Biochemist: How does a binder cover exposed hydrophobic strands while satisfying the glutamates that lie among them? That is the problem posed by this site on the bacterial sulfur carrier protein ThiS.

The target sequence is: MSETETHSIAVNGEHRRVAAGTTIALLVQELGLDPARVAVERNLAVVPRSTLAQVQVEDGDDYEIVHFVGGG

The starting nanobody is: QVQLVESGGGLVQPGGSLRLSCAASGRDFSKAVMNWVRQPPGKGLEWVSGIFAKGIHSVYADSVEGRFTIIRDNDKKMVYLQMTSLKTEDTAVYYCAKDRVGGGGYTGDYWSEGQGTQVTVSS

Modelled complex:
């Protein structure tokens, strides 16, 4: 287990650890959400939804996620 | 535990304006993503708008973009929804909600236990 790198991050004010190499899209899926139905702010900057699968989580990141309920 | 109290609803004509208020209590307000959601008569909940914790960025459902503005005041623990150009389809009970996303995923629960505030747009 010591050879599995993890990152320490915050999501909506809640501390969380994720595996190194985790993309933002995978983080969203691990939270039980659909990456197509969220808006993400990372370190006070909006992450375009089209890039969530390509941007990797980094240690110390601060995420805020809005989840769209219902048909919208 | 966060408490949320919505107010400011009422009866307006189409094209009218209203401003909804949400008073929050609890220590974690300034770190929380805040939302307005609504429940039209006989339908399920529908997300309206969200605002990130620092208030720098806001997001809107397509149906309200350009007509509604979400604002927060972290010092006063308030969230507002400024509604303009109201339409009959905006009729709903409006709820202020903290979006709980984290270890267990999204639950959909509000502290509300809040009662919401009724907006009626009548032609």
């Amino acid at each position: 287990m010591s050879e599995t790198e993890t990152h320490s991050i915050a999501v909506n004010g809640e501390h969380r650890r994720v595996a190194a190499g985790t993309t933002i899209a995978l983080l969203v899926q691990e939270l039980g959400l659909d990456p197509a139905r969220v808006a993400v702010e990372r370190n006070l900057a909006v992450v375009p939804r089209s890039t969530l699968a390509q941007v990797q989580v980094e240690d110390g990141d601060d995420y805020e996620i809005v989840h769209f309920v219902g048909g919208g | 535990q966060v408490q949320l109290v919505e107010s400011g609803g009422g009866l307006v004509q189409p094209g009218g304006s209203l401003r909804l208020s949400c008073a929050a209590s609890g220590r974690d307000f300034s770190k929380a993503v805040m939302n307005w959601v609504r429940q039209p008569p006989g339908k399920g909940l529908e997300w309206v708008s969200g605002i990130f914790a620092k208030g720098i960025h806001s997001v809107y459902a397509d149906s309200v973009e350009g007509r509604f503005t979400i604002i927060r005041d972290n010092d006063k623990k308030m969230v507002y929804l400024q509604m303009t150009s109201l339409k009959t389809e905006d009729t709903a009970v409006y709820y202020c909600a903290k979006d709980r996303v984290g270890g267990g995923g999204y639950t959909g629960d509000y502290w509300s236990e809040g009662q919401g505030t009724q907006v009626t747009v009548s032609s």

Structural biologist: Every structure and binding outcome here is computed rather than measured. Numbering runs sequentially along each chain, with no antibody scheme. Initially, the binder's W47, F52 and V59 cover the surface around target V66, while its H57 hydrogen-bonds to target E41. Binder D99, in the long CDR3 loop, bonds to the backbone of target H67.

Biochemist: What does A53→S do in the binder's CDR2 loop?

Structural biologist: It comes out ahead in the prediction and becomes the current lead. Serine keeps alanine's backbone hydrogen bond to target E64 and adds another through its hydroxyl, a natural partner for a carboxylate.

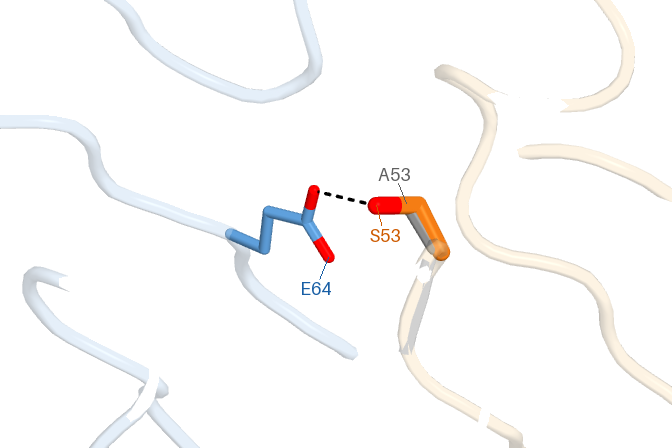
A53→S beside target E64, with the old side chain gray, the new one orange and target residues blue. Dashes in these pictures mark polar contacts in a single prediction; a bond that most other predictions lack is treated as absent in the text.

Biochemist: And V33→A in CDR1 with V101→N in CDR3?

Structural biologist: The calculation strongly disfavors the pair. The valines rest against target E64 and E14, respectively, and the edited binder cannot be placed reliably. Lost nonpolar packing at either position could be responsible.

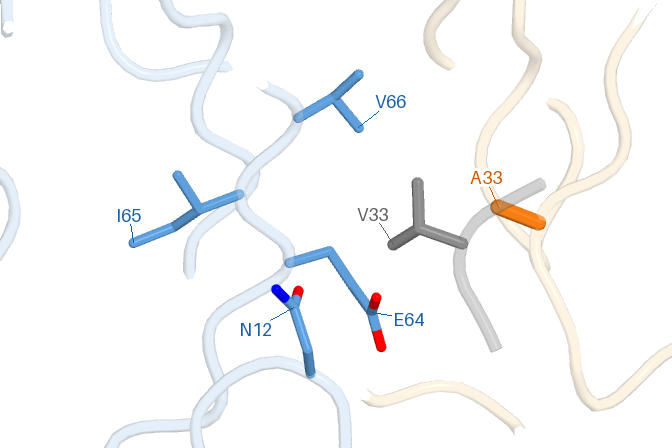
V33→A with target N12, E64, I65 and V66.

Biochemist: What about G102→S in CDR3?

Structural biologist: The prediction is about level, so glycine stays. Serine turns a glancing contact with target E14 into packing and a hydrogen bond, and binder Y106 gains contact with target H67, yet these additions bring no clear benefit.

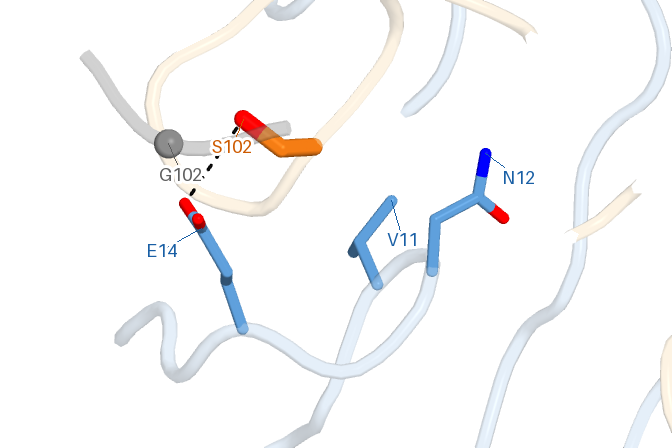
G102→S overlaid near target V11, N12 and E14.

Biochemist: And G105→R, further along that loop?

Structural biologist: It makes little predicted difference and is not kept. Neither residue touches the target consistently, so the added charge apparently finds no partner.

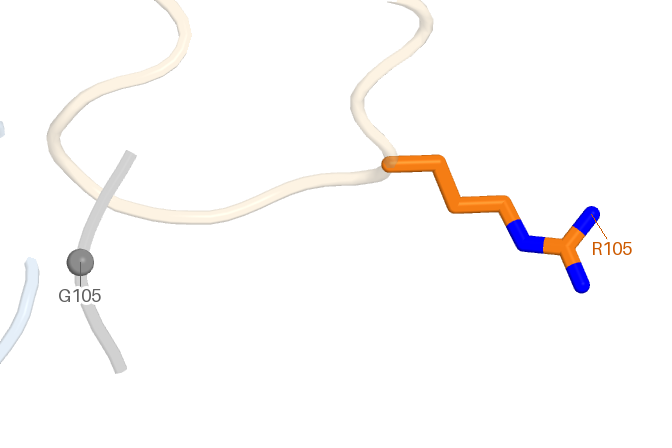
G105→R overlaid, with no target residue close enough to draw.

Biochemist: How does F52→K in CDR2 fare with D109→M in CDR3?

Structural biologist: That design is a far poorer predicted binder, with no dependable pose. Binder F52 lies across target A39, V40, E41, E64, I65 and V66, whereas D109 only grazes target H67 and V69. Putting a charge in place of the central ring is the likelier cause, though the edits come together.

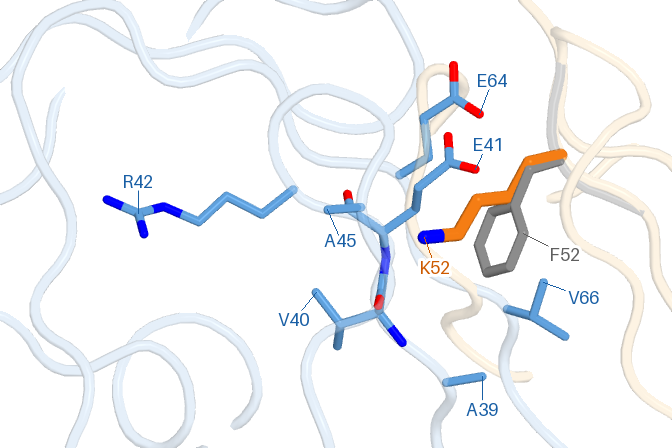
F52→K on the earlier pose, with target A39, V40, E41, E64 and V66.

Biochemist: What happens with H57→F in CDR2?

Structural biologist: It comes out behind in the prediction. Phenylalanine touches target E41 and V46 but cannot make histidine's hydrogen bond to E41. That loss seems to outweigh new packing between binder Y110 and target H67.

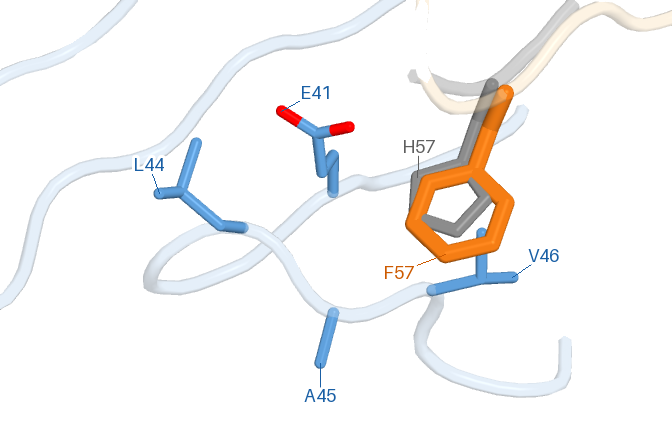
H57→F with target E41, L44, A45 and V46.

Biochemist: Suppose CDR3 takes Y106→G and D109→G.

Structural biologist: The calculation favors this design, making it the current lead. Tyrosine's hydrogen bond to target N12 and packing against L31 and L33 give way to a backbone-to-backbone bond with target G32. Position 109 still just brushes target H67, but binder D99 gains a hydrogen bond to that histidine and binder Y110 settles against it. The flexible glycines may let the loop seat better.

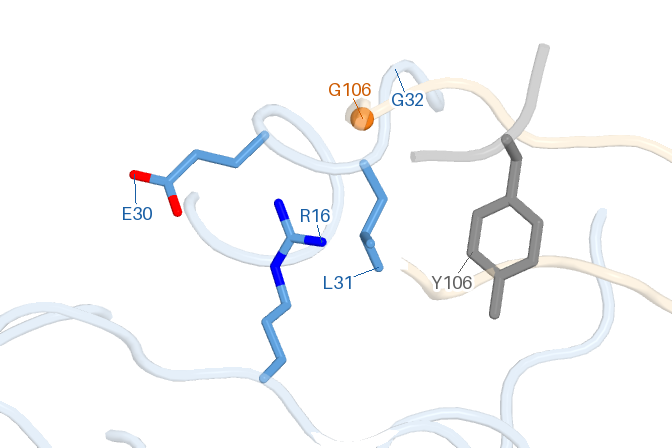
Y106→G overlaid near target R16, E30, L31 and G32.

Biochemist: What about H57→V on that background?

Structural biologist: It falls far behind in the prediction. Valine touches target E41 and V46 without the hydrogen bond, and binder V101 loses contact with target I65. As with phenylalanine, a nonpolar group seems a poor neighbor for the carboxylate.

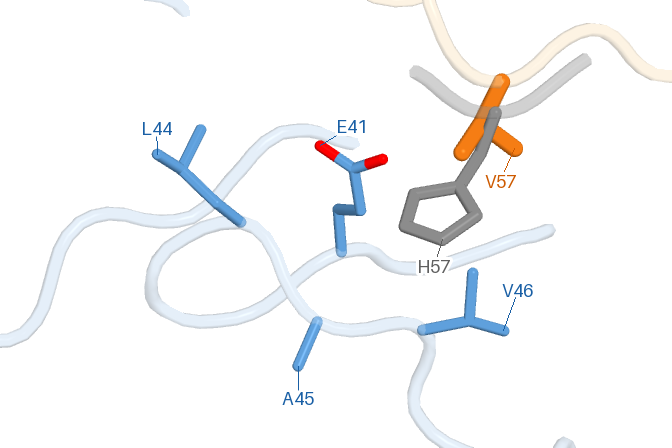
H57→V with target E41, L44, A45 and V46.

Biochemist: And G102→S together with G109→D?

Structural biologist: The pair is disfavored by the calculation. Serine only grazes target N12, and aspartate loses glycine's light touch on target H67. Binder D99 also loses a bond to H67, while F52 and V101 leave target I65. Since G102→S is neutral in an earlier design, I suspect the aspartate, but the background differs.

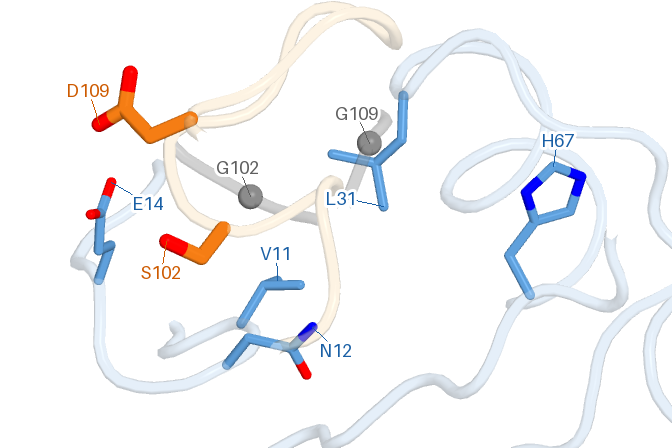
G102→S and G109→D with target V11, N12, E14, L31 and H67.

Biochemist: What comes of K54→Y in CDR2 with G106→W in CDR3?

Structural biologist: A much poorer predicted binder. Position 54 still meets target L44, and the backbone bond from 106 moves from target G32 to L31. Binder D99 loses its bonds to target H67, and F52 loses target I65. Added bulk at either position may displace the loops.

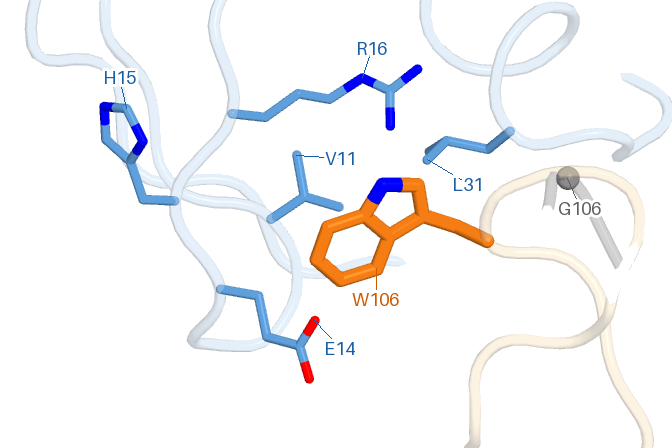
G106→W overlaid near target V11, E14, H15, R16 and L31.

Biochemist: How about G102→H and T107→E, both in CDR3?

Structural biologist: They come out behind in the prediction. The old residues only skim the target; histidine retains a faint contact with target L31, and glutamate finds no steady partner. Binder F52 and V101 both lose target I65, suggesting an indirect cost.

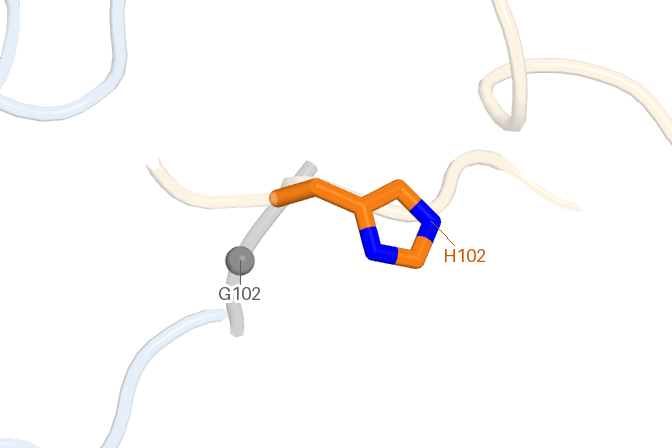
G102→H overlaid, with no target residue close enough to draw.

Biochemist: And G104→S in the same loop?

Structural biologist: The calculation puts it roughly even with the current lead, which stays. A marginal contact with target R16 disappears, apparently at little cost.

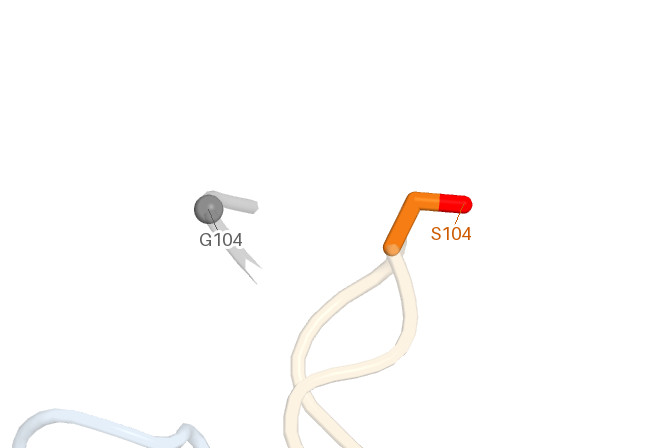
G104→S overlaid, with no target residue in drawing range.

Biochemist: What about F52→N in CDR2 with G103→R in CDR3?

Structural biologist: That is heavily disfavored by the calculation, and no reliable pose emerges. Binder G103 hardly reaches target E14, while F52 covers the strands. Small, polar asparagine probably cannot replace that ring, although arginine may contribute.

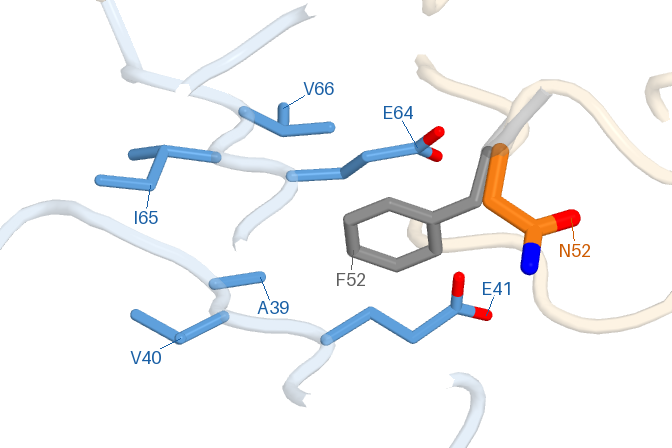
F52→N on the earlier pose, with target A39, V40, E41, E64, I65 and V66.

Biochemist: How does V101→W do alone?

Structural biologist: It gives a poorer predicted binder. Tryptophan keeps contact with target N12, L31, L33 and I65, but loses valine's backbone hydrogen bond to N12 and its packing against H67. Binder D99 also loses its bond to the H67 backbone, so the large ring may crowd the loop.

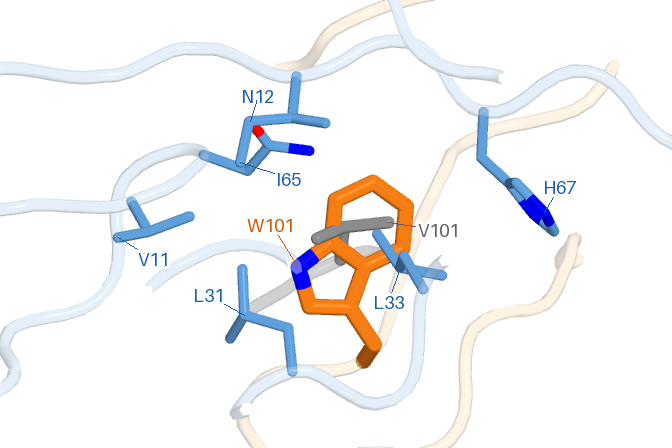
V101→W with target V11, N12, L31, L33, I65 and H67.

Biochemist: And R100→N with G105→D in CDR3?

Structural biologist: This design comes out ahead in the prediction and is now the current lead. Neither position has a steady target contact before or after, so direct contacts don't explain it. Binder D99 gains a backbone hydrogen bond to target N12, perhaps through altered loop shape.

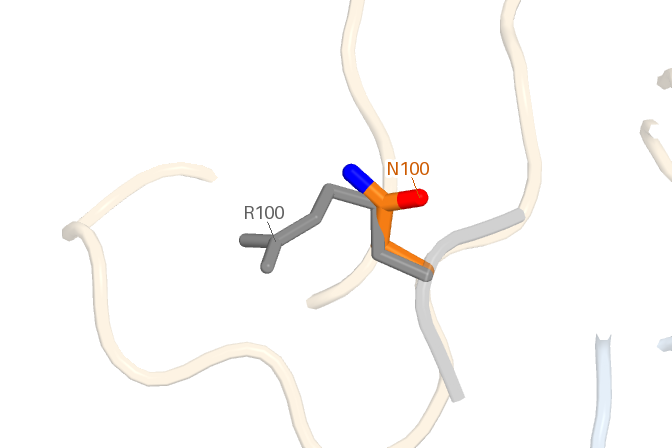
R100→N, with no target residue close enough to draw.

Biochemist: What if N100→R and G109→D restore those starting residues?

Structural biologist: The calculation disfavors that. Position 100 remains without a partner and 109 still grazes target H67, but binder V101 loses target I65. The effect looks indirect and cannot be assigned to either edit.

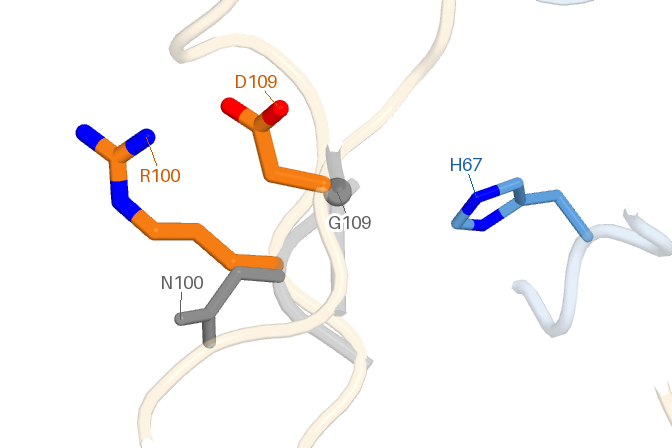
G109→D and N100→R with target H67.

Biochemist: What about V101→L with Y110→T, on opposite flanks of CDR3?

Structural biologist: The pair trails the current lead in the prediction. Leucine keeps target I65 and exchanges L33 for N12 and L31. Threonine loses tyrosine's packing against target H67 and V69 and its bond to the H67 backbone, plausibly the greater cost. Binder D99 also loses its bond to target N12.

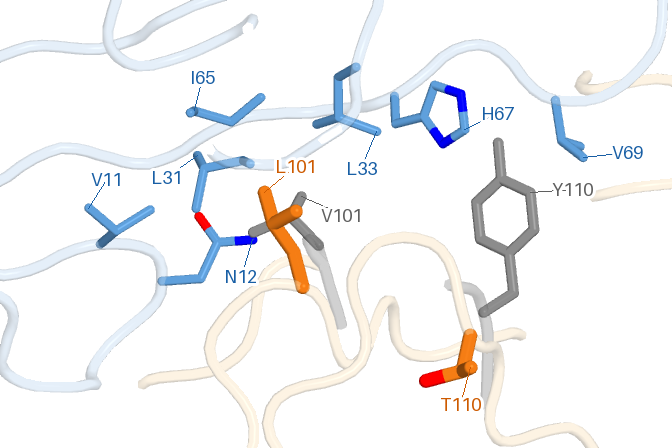
V101→L and Y110→T with target N12, L31, L33, I65, H67 and V69.

Biochemist: And F52→H by itself?

Structural biologist: It is a far poorer predicted binder. Phenylalanine's broad contact with the strands gives way to no trustworthy pose. This edit isolates position 52 and suggests that a smaller, more polar ring is not enough.

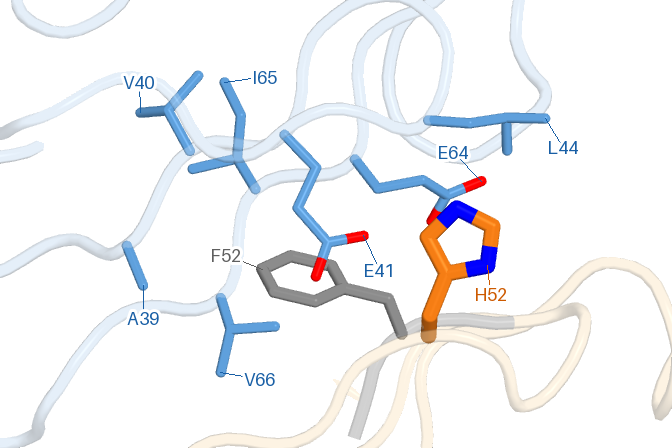
F52→H with target A39, V40, E41, L44, E64, I65 and V66.

Biochemist: How does H57→I fare?

Structural biologist: It comes out behind in the prediction. Isoleucine touches target E41 and V46, but the hydrogen bond is gone, and binder F52 loses target V40. The missing bond is common to all three replacements, though it doesn't explain why valine fares worst.

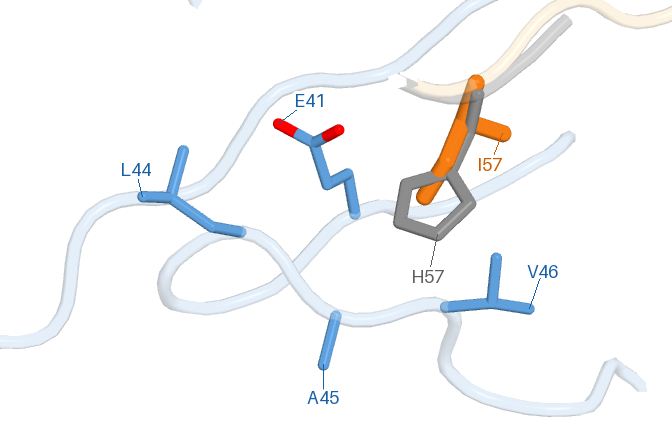
H57→I with target E41, L44, A45 and V46.

Biochemist: Which design is best overall?

Structural biologist: The one carrying A53→S, R100→N, G105→D, Y106→G and D109→G. It is a far better predicted binder than the start, with a confidently modelled interface.

Its sequence is: QVQLVESGGGLVQPGGSLRLSCAASGRDFSKAVMNWVRQPPGKGLEWVSGIFSKGIHSVYADSVEGRFTIIRDNDKKMVYLQMTSLKTEDTAVYYCAKDNVGGGDGTGGYWSEGQGTQVTVSS

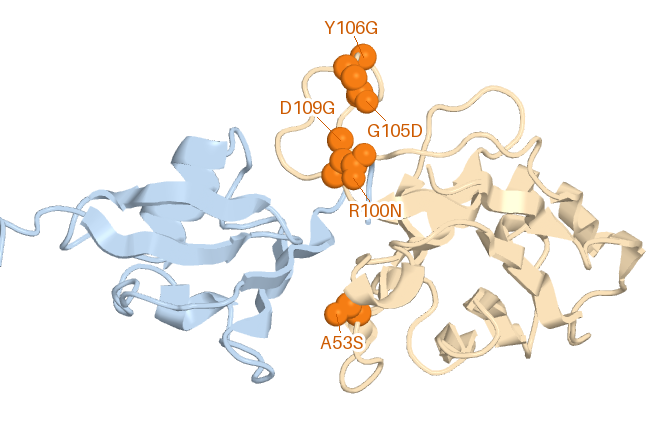
The final complex, with the target pale blue, the binder pale orange and changed side chains as orange spheres.

Biochemist: So what does this target want from a binder?

Structural biologist: The predictions favor a hydrophobic center bordered by hydrogen bonds. Binder F52, W47 and V59 cover the strands around target V66, with W47 also pairing backbones with target V69. The target's glutamates suit donors: binder H57 for E41 and S53 for E64. In CDR3, D99 and Y110 hold target H67, while compact V101 fits against target L33 and I65.

The calculation also favors glycines at binder 106 and 109, and N100 with D105, each as a pair. It argues against polar replacements for F52, nonpolar replacements for H57, tryptophan at 101, and loop edits that loosen the contacts with target I65 and H67.